# Reshaping an antibody interface against a DUF910 protein

The site on this DUF910 family protein from Lactobacillales posed a mixed chemical problem. Its helices and an adjoining loop interspersed hydrophobic side chains with acidic and basic ones, so a binder had to cover nonpolar surface without burying charges unpartnered.

Target sequence: MAIASRNYRTLYDVQQLLKEFNVFVYVGKRLYDIELMAIELDNLYQSGVVDNSTYTKAKIVLRKEHREEQTRIKRGKLY

Starting antibody Fv: VH: QVQLVQSGAEVKKPGASVKVSCKASGYIWSTHKINWVRQAPGQGLEWMGWISAFFMNDDYAQKVQGRVTMTADTSTSTAYMDLRSLRSDDTAVYYCARQRQRPKHRHIDVWGQGTTVTVSS VL: DIVMTQTPLSLSVTPGQPASISCKSSQSVLQLFGYSDLYWYLQKPGQPPQLLIYEVSNRLSGVPDRFSGSGSGTDFTLKISRVEAEDVGIYYCMQLGVTPATFGQGTKVEIK

Folding the sequences together gives this model.
């Protein structure tokens, strides 16, 4: 499926996008994985490999996932 | 050259609000978050929170939670800190400082010049 | 909140002599990758803070090699092998390991 025509809904979808360019992100903590994926997505966009539409769709997913994970971490501390 | 330039000094009355700006240049805006740190006269440094340029989310110190809003404007590479319901003990120099948003080497390295906010009757 | 406790709070040093500042955290600031998120800042009179040492012992580019950081667990030290006039100011340790980020009280370094 063409990269520009995909639906991006989950962190997995962004991971699959990155894998197509031989970018593999895993450090064992979800918040950090999301931050690294954002860096790699920026790199692909700045190099012209990923168009603005794909970049925007993936960025929206990463923003949502980061916010949700930050909230989960904060709840775990507040008891 | 990496630079954070803040808005000018403000004098406010108790109960008012202040909005401090922090304009960034010389680096890739989206790869960093902006921290806000204040320093009351003769006192140490107190972290207030941060706003993420890429993720557009925030995290605030408990002491200011509910009174502060931090925002970022990507089109102008400018971060804002809006502090409401000001009290005399909010009198301080307010600094913005950039932090690379990544798992490693995420130190806060470049600071703005500071913005003096004076809250007096 | 992690409390960062610095000692001494004030230090008066003859030029050319060494200085040592202790920073103790109320709990571990160790991160996932085995790095401690412990930092040292200098605030010279009238200036914003400037980063000297990141992740316990790494000097920021441009920082003289007379500055060194060390430590582990909850105990950390900044050393200045030969204090110079330009080193005058207030030194802060800071942690980023646990939200909220917290600073030590500061150590004022003066030339006598």
């Amino acid at each position: 499926m063409a990269i520009a025509s995909r639906n991006y809904r989950t962190l997995y979808d962004v991971q699959q996008l990155l894998k197509e360019f031989n970018v593999f992100v895993y450090v064992g903590k979800r918040l950090y994985d999301i931050e690294l994926m954002a860096i790699e997505l920026d790199n692909l966009y700045q190099s012209g490999v990923v168009d603005n539409s794909t970049y925007t769709k993936a960025k929206i997913v990463l923003r949502k996932e980061h916010r949700e994970e930050q909230t989960r971490i904060k709840r775990g501390k507040l008891y | 050259q990496v630079q954070l330039v803040q808005s000018g000094a403000e004098v406010k009355k108790p109960g008012a609000s202040v909005k401090v700006s922090c304009k960034a240049s010389g680096y890739i805006w989206s790869t960093h978050k902006i921290n806000w740190v204040r320093q009351a006269p003769g006192q140490g440094l107190e972290w207030m929170g941060w706003i993420s340029a890429f993720f557009m989310n925030d995290d605030y110190a408990q002491k200011v939670q509910g009174r502060v809003t931090m925002t970022a404007d990507t089109s102008t590479s400018t971060a804002y800190m809006d502090l409401r319901s000001l009290r005399s003990d909010d009198t301080a120099v307010y600094y913005c400082a950039r932090q690379r948003q990544r798992p490693k080497h995420r130190h806060i390295d470049v600071w703005g010049q500071g913005t003096t906010v004076t809250v007096s009757s | 909140d992690i409390v960062m406790t610095q000692t001494p709070l004030s230090l008066s040093v003859t030029p050319g002599q060494p200085a040592s500042i202790s920073c103790k955290s109320s709990q571990s600031v160790l991160q996932l990758f085995g790095y401690s998120d412990l930092y040292w800042y200098l605030q010279k009179p009238g200036q914003p803070p400037q980063l000297l040492i990141y992740e316990v012992s790494n000097r920021l580019s441009g920082v003289p090699d007379r500055f060194s950081g060390s430590g582990s667990g909850t105990d950390f030290t900044l050393k200045i092998s030969r204090v110079e006039a330009e080193d005058v100011g207030i030194y802060y340790c800071m942690q980023l390991g646990v939200t909220p980020a917290t600073f030590g009280q500061g150590t004022k370094v003066e030339i006598k």

All structures and binding changes described here came from computation, and none was measured experimentally. Numbering is sequential along each chain. Antibody residues are marked heavy or light, and all others belong to the target. Each round modified the template, the best design up to that point.

## Round 1: heavy N57E and light L32Y

Heavy Asn57 hydrogen-bonded to His66 and Gln70, while light Leu32 lay against target Tyr32. With both replaced, the antibody was predicted to bind more tightly and became the template.

Heavy Glu57 kept the His66 bond and also packed against that ring. Light Tyr32 added contact with Lys29 and a hydrogen bond to the Val27 backbone. These gains apparently outweighed losses that included the salt bridge from heavy Asp59 to Lys74.

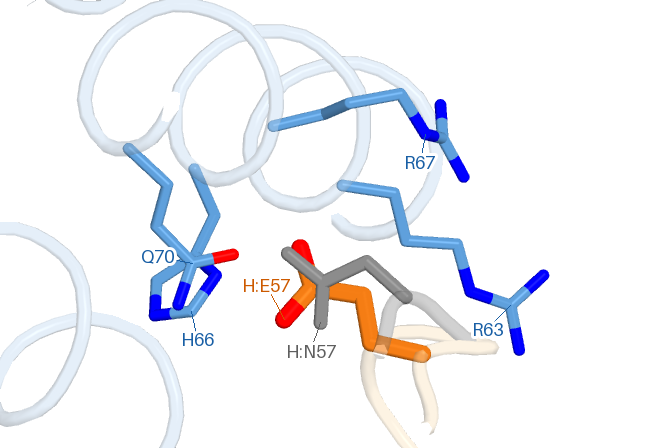
Heavy N57E near His66 and Gln70, with the old side chain gray, the new one orange and target residues blue. Each close-up shows one of several predicted models, with close polar atoms joined by dashes; a bond that most other predictions lack is treated as absent in the text.

## Round 2: heavy S30Y/F54Q

Heavy Ser30 hydrogen-bonded to Asp42, and heavy Phe54 nestled among Ala38, Tyr55, Lys59 and Leu62. Predicted binding weakened, so the template stood.

Heavy Tyr30 bonded to Gln46 instead. Heavy Gln54 bonded to Asp42 and Lys59 but lost Tyr55 and Leu62, suggesting that polar contacts were a poor trade for aromatic packing.

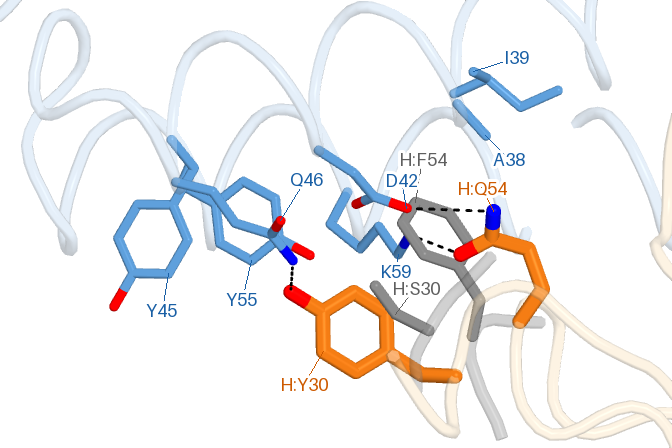
Heavy S30Y/F54Q with Asp42, Gln46, Tyr55 and Lys59.

## Round 3: heavy F55T and light F33S

Heavy Phe55 touched Ile34, Glu35, Ala38, Leu62, Arg63 and His66, while light Phe33 covered Val27 and target Tyr32. The variant was predicted to bind far more weakly and was dropped.

It could not be placed reliably on the target. Exchanging rings for small polar groups probably removed important packing, though either replacement could have been responsible.

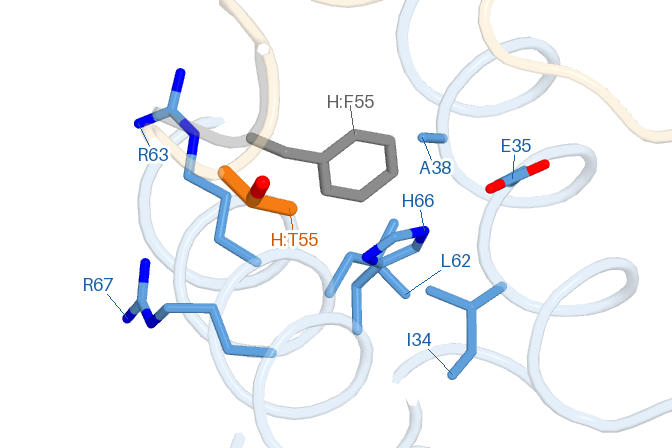
The site of heavy F55T, among Ile34, Ala38, Leu62 and His66.

## Round 4: heavy F54V/M56W

Heavy Phe54 reached Tyr55 and Leu62, and heavy Met56 rested on Arg63. The pair weakened predicted binding and was not kept.

Heavy Trp56 preserved the Arg63 contact, but heavy Val54 only grazed Ala38, Lys59 and Arg63. Although hydrophobic, valine was probably too short to fill the space.

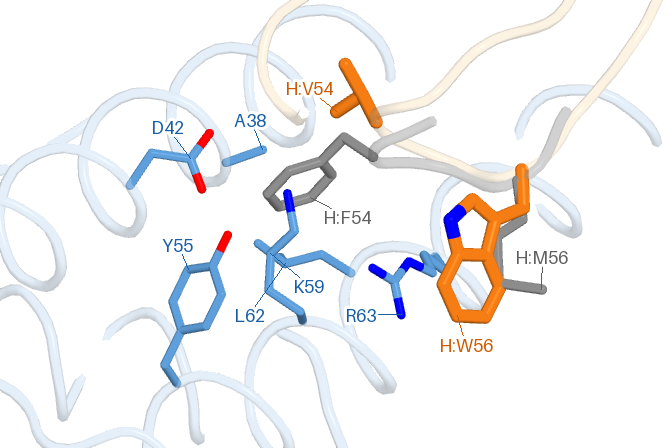
Heavy F54V/M56W with Ala38, Tyr55, Lys59 and Arg63.

## Round 5: heavy E57S and light F33W

Heavy Glu57 engaged His66, and light Phe33 lay on Val27 and target Tyr32. This design was predicted to bind more weakly and was set aside.

Light Trp33 kept the same partners, whereas heavy Ser57 merely brushed His66 and Gln70. Losing the hold on His66 seemed the likelier cause.

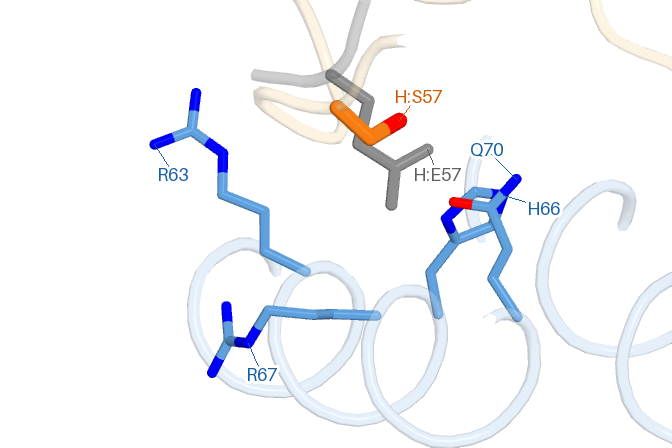
Heavy E57S beside His66 and Gln70.

## Round 6: heavy R102S/P103R

Heavy Arg102 made marginal contact with Glu35 and Ile39, and heavy Pro103 sat against target Tyr32 and Leu36. Tighter binding was predicted, and both replacements entered the template.

Heavy Ser102 skimmed Leu36, while heavy Arg103 reached the target loop, bonding to the Tyr26 backbone and packing against Val27. Heavy Ile28, heavy Thr31 and heavy His32 gained helix contacts, although light Tyr32 lost its Val27 bond and its packing on target Tyr32. The benefit may therefore have involved a broader shift in fit.

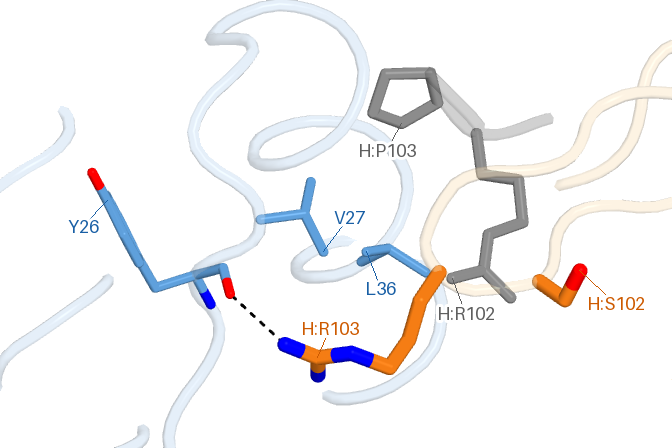
Heavy R102S/P103R with Tyr26, Val27 and Leu36, the old binder laid onto the new pose.

## Round 7: heavy I28R/R103L

Heavy Ile28 touched Asp42, and heavy Arg103 held Tyr26 and Val27. Predicted binding fell sharply, leaving the template unchanged.

Heavy Arg28 formed a salt bridge with Asp42, and heavy Leu103 packed against Val27, target Tyr32 and Leu36. However, the Tyr26 bond disappeared, as did packing by heavy Thr31, heavy His32 and heavy Lys104. Attractive local contacts may have come at the expense of the wider interface.

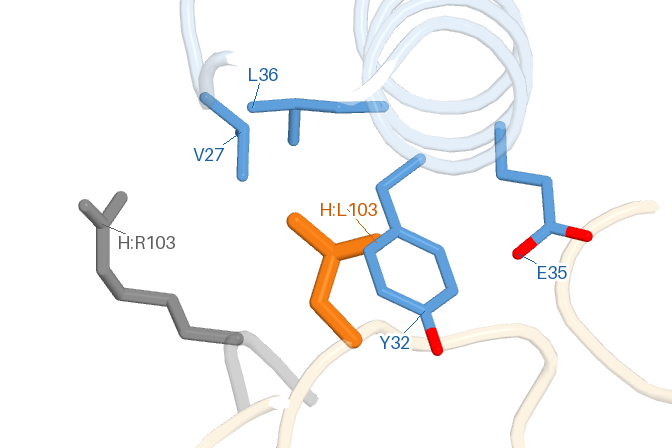
Heavy R103L with target Val27, Tyr32 and Leu36, the old binder laid onto the new pose.

## Round 8: heavy I28Y/F55S

Heavy Ile28 lay against Asp42, while heavy Phe55 spanned the surface between Ile34 and His66. The variant was predicted to bind far more weakly and was discarded.

No dependable pose emerged. As in round 3, loss of the heavy Phe55 ring was a plausible cause.

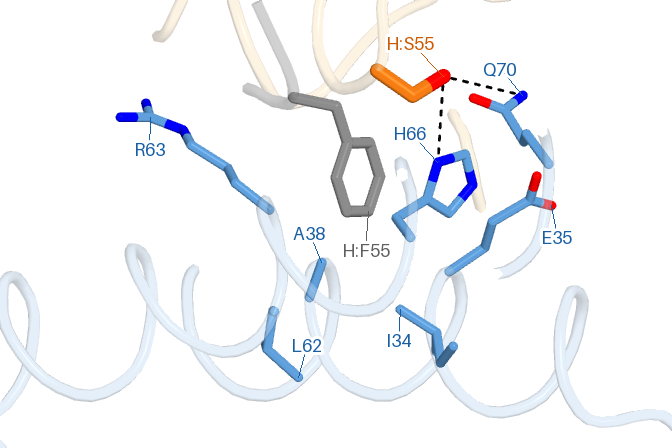
The site of heavy F55S, with Ile34, Ala38, Leu62 and His66.

## Round 9: heavy R103K and light G97S

Heavy Arg103 contacted Tyr26 and Val27, whereas light Gly97 had no consistent partner. Predicted binding was essentially unchanged, and the template was retained.

Heavy Lys103 only grazed Val27, target Tyr32 and Leu36, and light Ser97 brushed Lys77. A long, positive side chain may thus have mattered more than the Tyr26 bond itself.

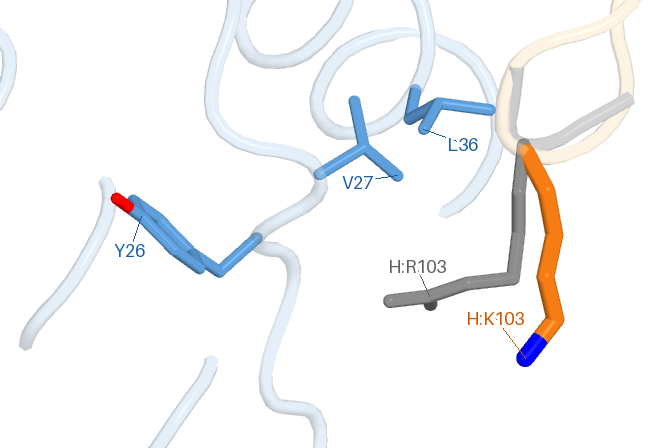
Heavy R103K near Tyr26, Val27 and Leu36.

## Round 10: heavy F55L/R103F

Heavy Phe55 covered the helical surface around Ala38 and Leu62, and heavy Arg103 met the loop. Much weaker binding was predicted, so neither replacement advanced.

Without a trustworthy pose, new contacts could not be assigned. Leucine may have been an inadequate substitute for a flat ring, but the lost charge could also have contributed.

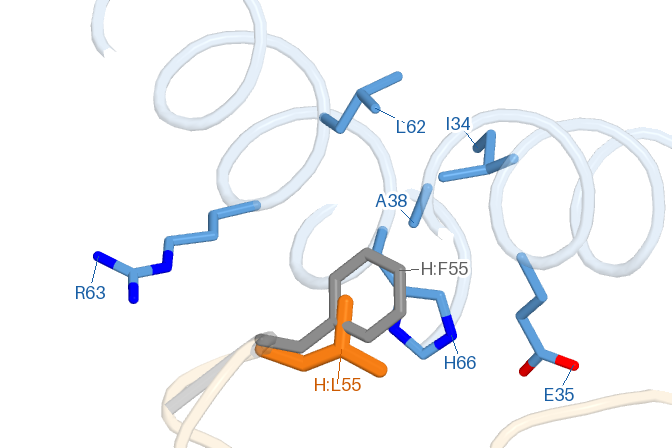
The site of heavy F55L, with Ile34, Ala38, Leu62 and His66.

## Round 11: heavy Q101L/R103Q

Heavy Gln101 lightly touched Glu35, Leu36 and Ile39, while heavy Arg103 engaged Tyr26 and Val27. The design was predicted to bind more weakly and was not adopted.

Heavy Leu101 packed against Ile39, but heavy Gln103 made only glancing contacts and heavy Lys104 lost Val27. Neutral glutamine apparently held the loop less well.

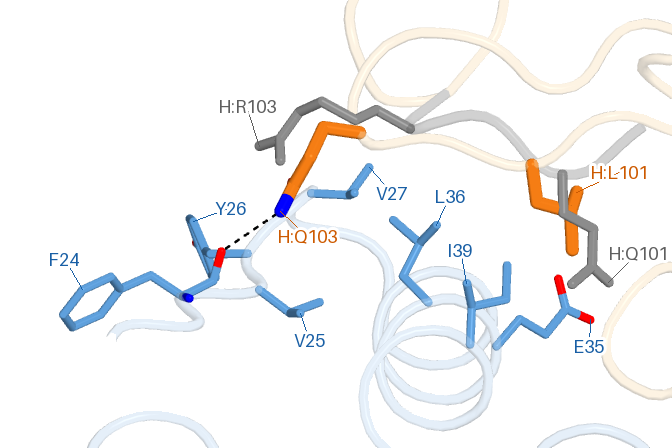
Heavy Q101L/R103Q with Tyr26, Val27, Leu36 and Ile39.

## Round 12: light Q31F/V98Y

Light Gln31 hydrogen-bonded to target Tyr32, and light Val98 just reached Lys77. Predicted binding became far weaker, and the template stayed.

Light Phe31 packed against Lys29 and target Tyr32 without that bond, and light Tyr98 found no stable partner. Heavy Lys33 gained a salt bridge to Glu35, but heavy Arg103 and heavy Lys104 lost Val27, and light Phe33 lost Lys29. Disturbed packing on the loop may explain the decline.

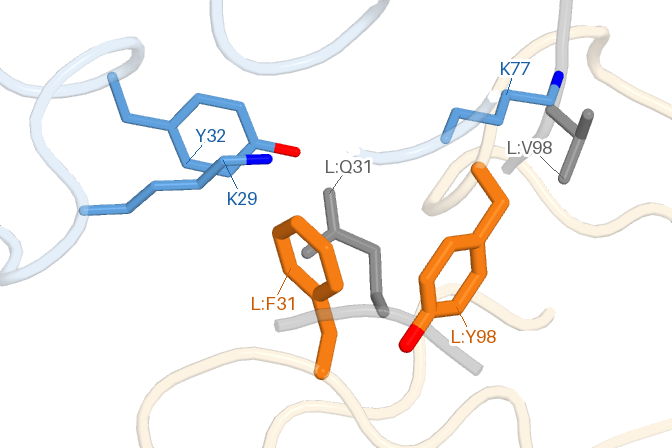
Light Q31F/V98Y with target Lys29, Tyr32 and Lys77.

## Round 13: heavy S52Y and light T99E

Neither heavy Ser52 nor light Thr99 contacted the target consistently. The variant was predicted to bind more tightly and became the template.

Heavy Tyr52 packed against Glu35 and His66, light Glu99 grazed Lys77, and heavy Gln101 settled onto Ile39. The ring probably filled unused space, perhaps helped by weak attraction between the new glutamate and Lys77.

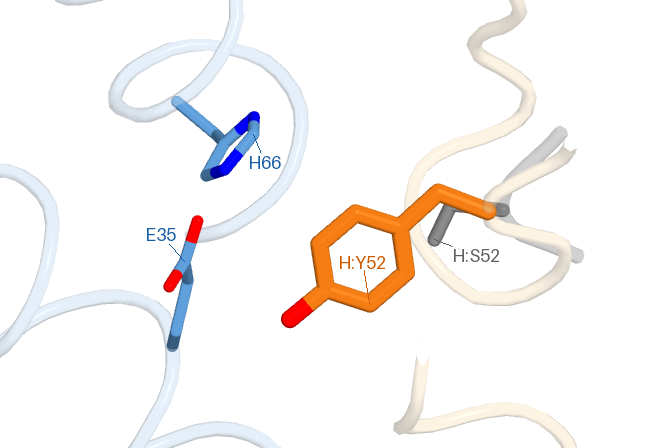
Heavy S52Y beside Glu35 and His66.

## Round 14: heavy Y52F/F54D

Heavy Tyr52 rested on Glu35 and His66, and heavy Phe54 on Ala38, Tyr55, Lys59 and Leu62. The pair greatly weakened predicted binding and was dropped.

Heavy Phe52 preserved its packing. Heavy Asp54 formed a salt bridge with Lys59 but sat close to Asp42, so lost ring contacts and like-charge repulsion probably dominated.

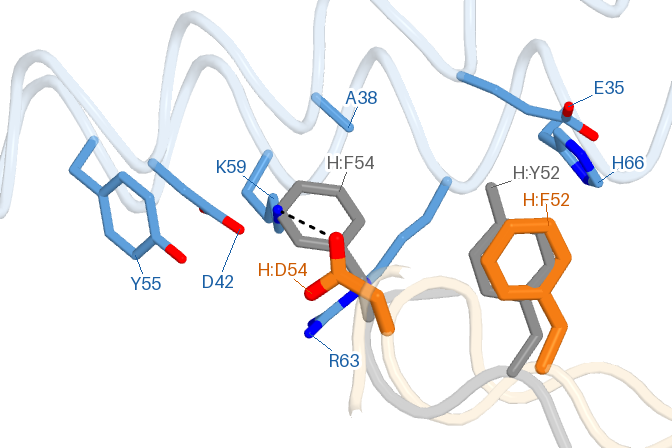
Heavy Y52F/F54D with Glu35, Asp42, Lys59 and His66.

## Round 15: heavy F54D/R103S

Heavy Phe54 occupied the patch around Tyr55, and heavy Arg103 lay against Val27. This variant, too, was predicted to bind far more weakly and was discarded.

Heavy Asp54 again paired with Lys59 close to Asp42, while heavy Ser103 scarcely reached the target. The recurrence pointed toward the aspartate, although it was never tested alone.

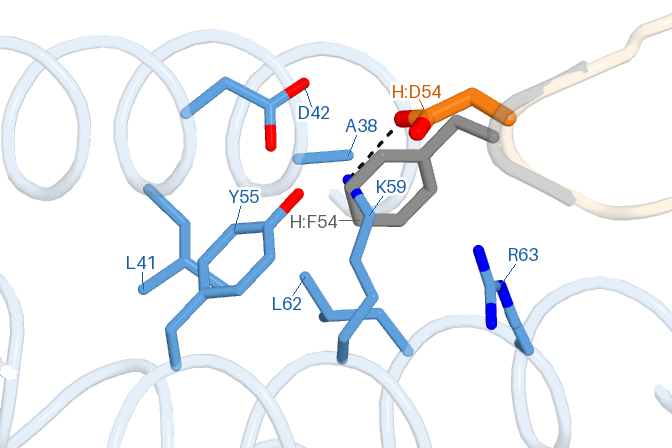
Heavy F54D among Ala38, Asp42, Tyr55 and Lys59.

## Round 16: heavy R106L and light L60F

Heavy Arg106 packed against target Tyr32, bonded to its backbone and formed a salt bridge with Glu35. Light Leu60 had no lasting contact. Predicted binding stayed about level, and the template was kept.

Heavy Leu106 retained only the packing, and light Phe60 remained unengaged. Heavy Gln101 took over the backbone bond and packed against target Tyr32 and Leu36, which may have compensated.

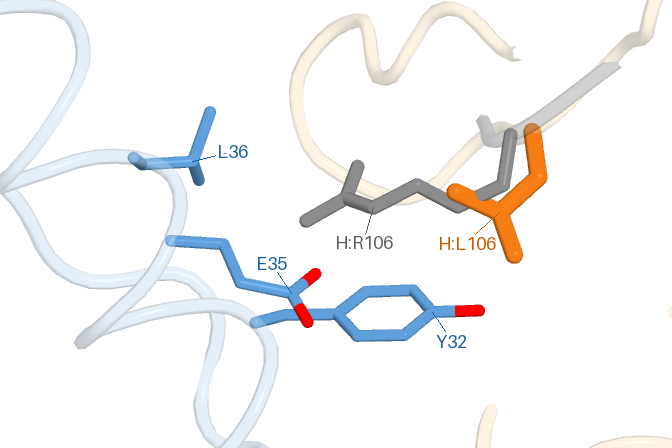
Heavy R106L with target Tyr32, Glu35 and Leu36.

## The resulting design

The best design was the round 13 template, carrying heavy S52Y/N57E/R102S/P103R and light L32Y/T99E. It was predicted to bind far more tightly than the starting antibody, with a confidently modelled interface.

Final sequence: VH: QVQLVQSGAEVKKPGASVKVSCKASGYIWSTHKINWVRQAPGQGLEWMGWIYAFFMEDDYAQKVQGRVTMTADTSTSTAYMDLRSLRSDDTAVYYCARQRQSRKHRHIDVWGQGTTVTVSS VL: DIVMTQTPLSLSVTPGQPASISCKSSQSVLQYFGYSDLYWYLQKPGQPPQLLIYEVSNRLSGVPDRFSGSGSGTDFTLKISRVEAEDVGIYYCMQLGVEPATFGQGTKVEIK

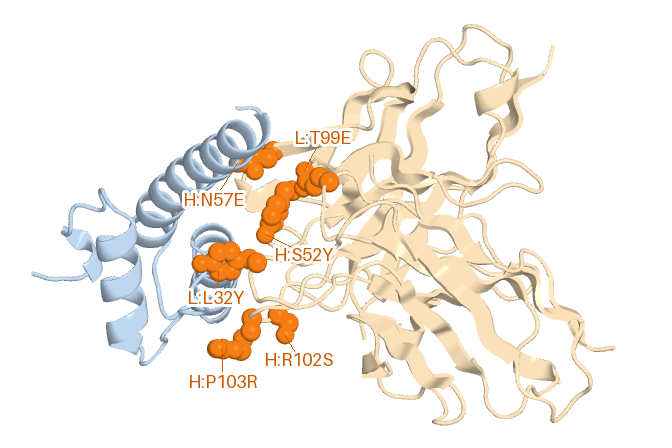
The final complex, with the target pale blue, the binder pale orange and side chains that differ from the start as orange spheres.

## What this target wants from a binder

The predictions favored an aromatic core against the helices: heavy Phe54 near Tyr55 and Leu62, heavy Phe55 between Ile34 and His66, and heavy Tyr52 over Glu35 and His66. Beside it, heavy Glu57 supplied a polar side chain long enough to hold His66.

Around Val27, Lys29 and target Tyr32, they favored arginine or lysine at heavy 103, aromatic rings at light 32 and light 33, and retention of light Gln31. The charge at heavy 106 appeared dispensable.

Designs fared worse when they shrank the core rings, placed an acid beside Asp42 or removed the charge at heavy 103, and a new salt bridge did not rescue designs that lost packing. Because replacements always came in pairs, these preferences for individual positions remain inferences.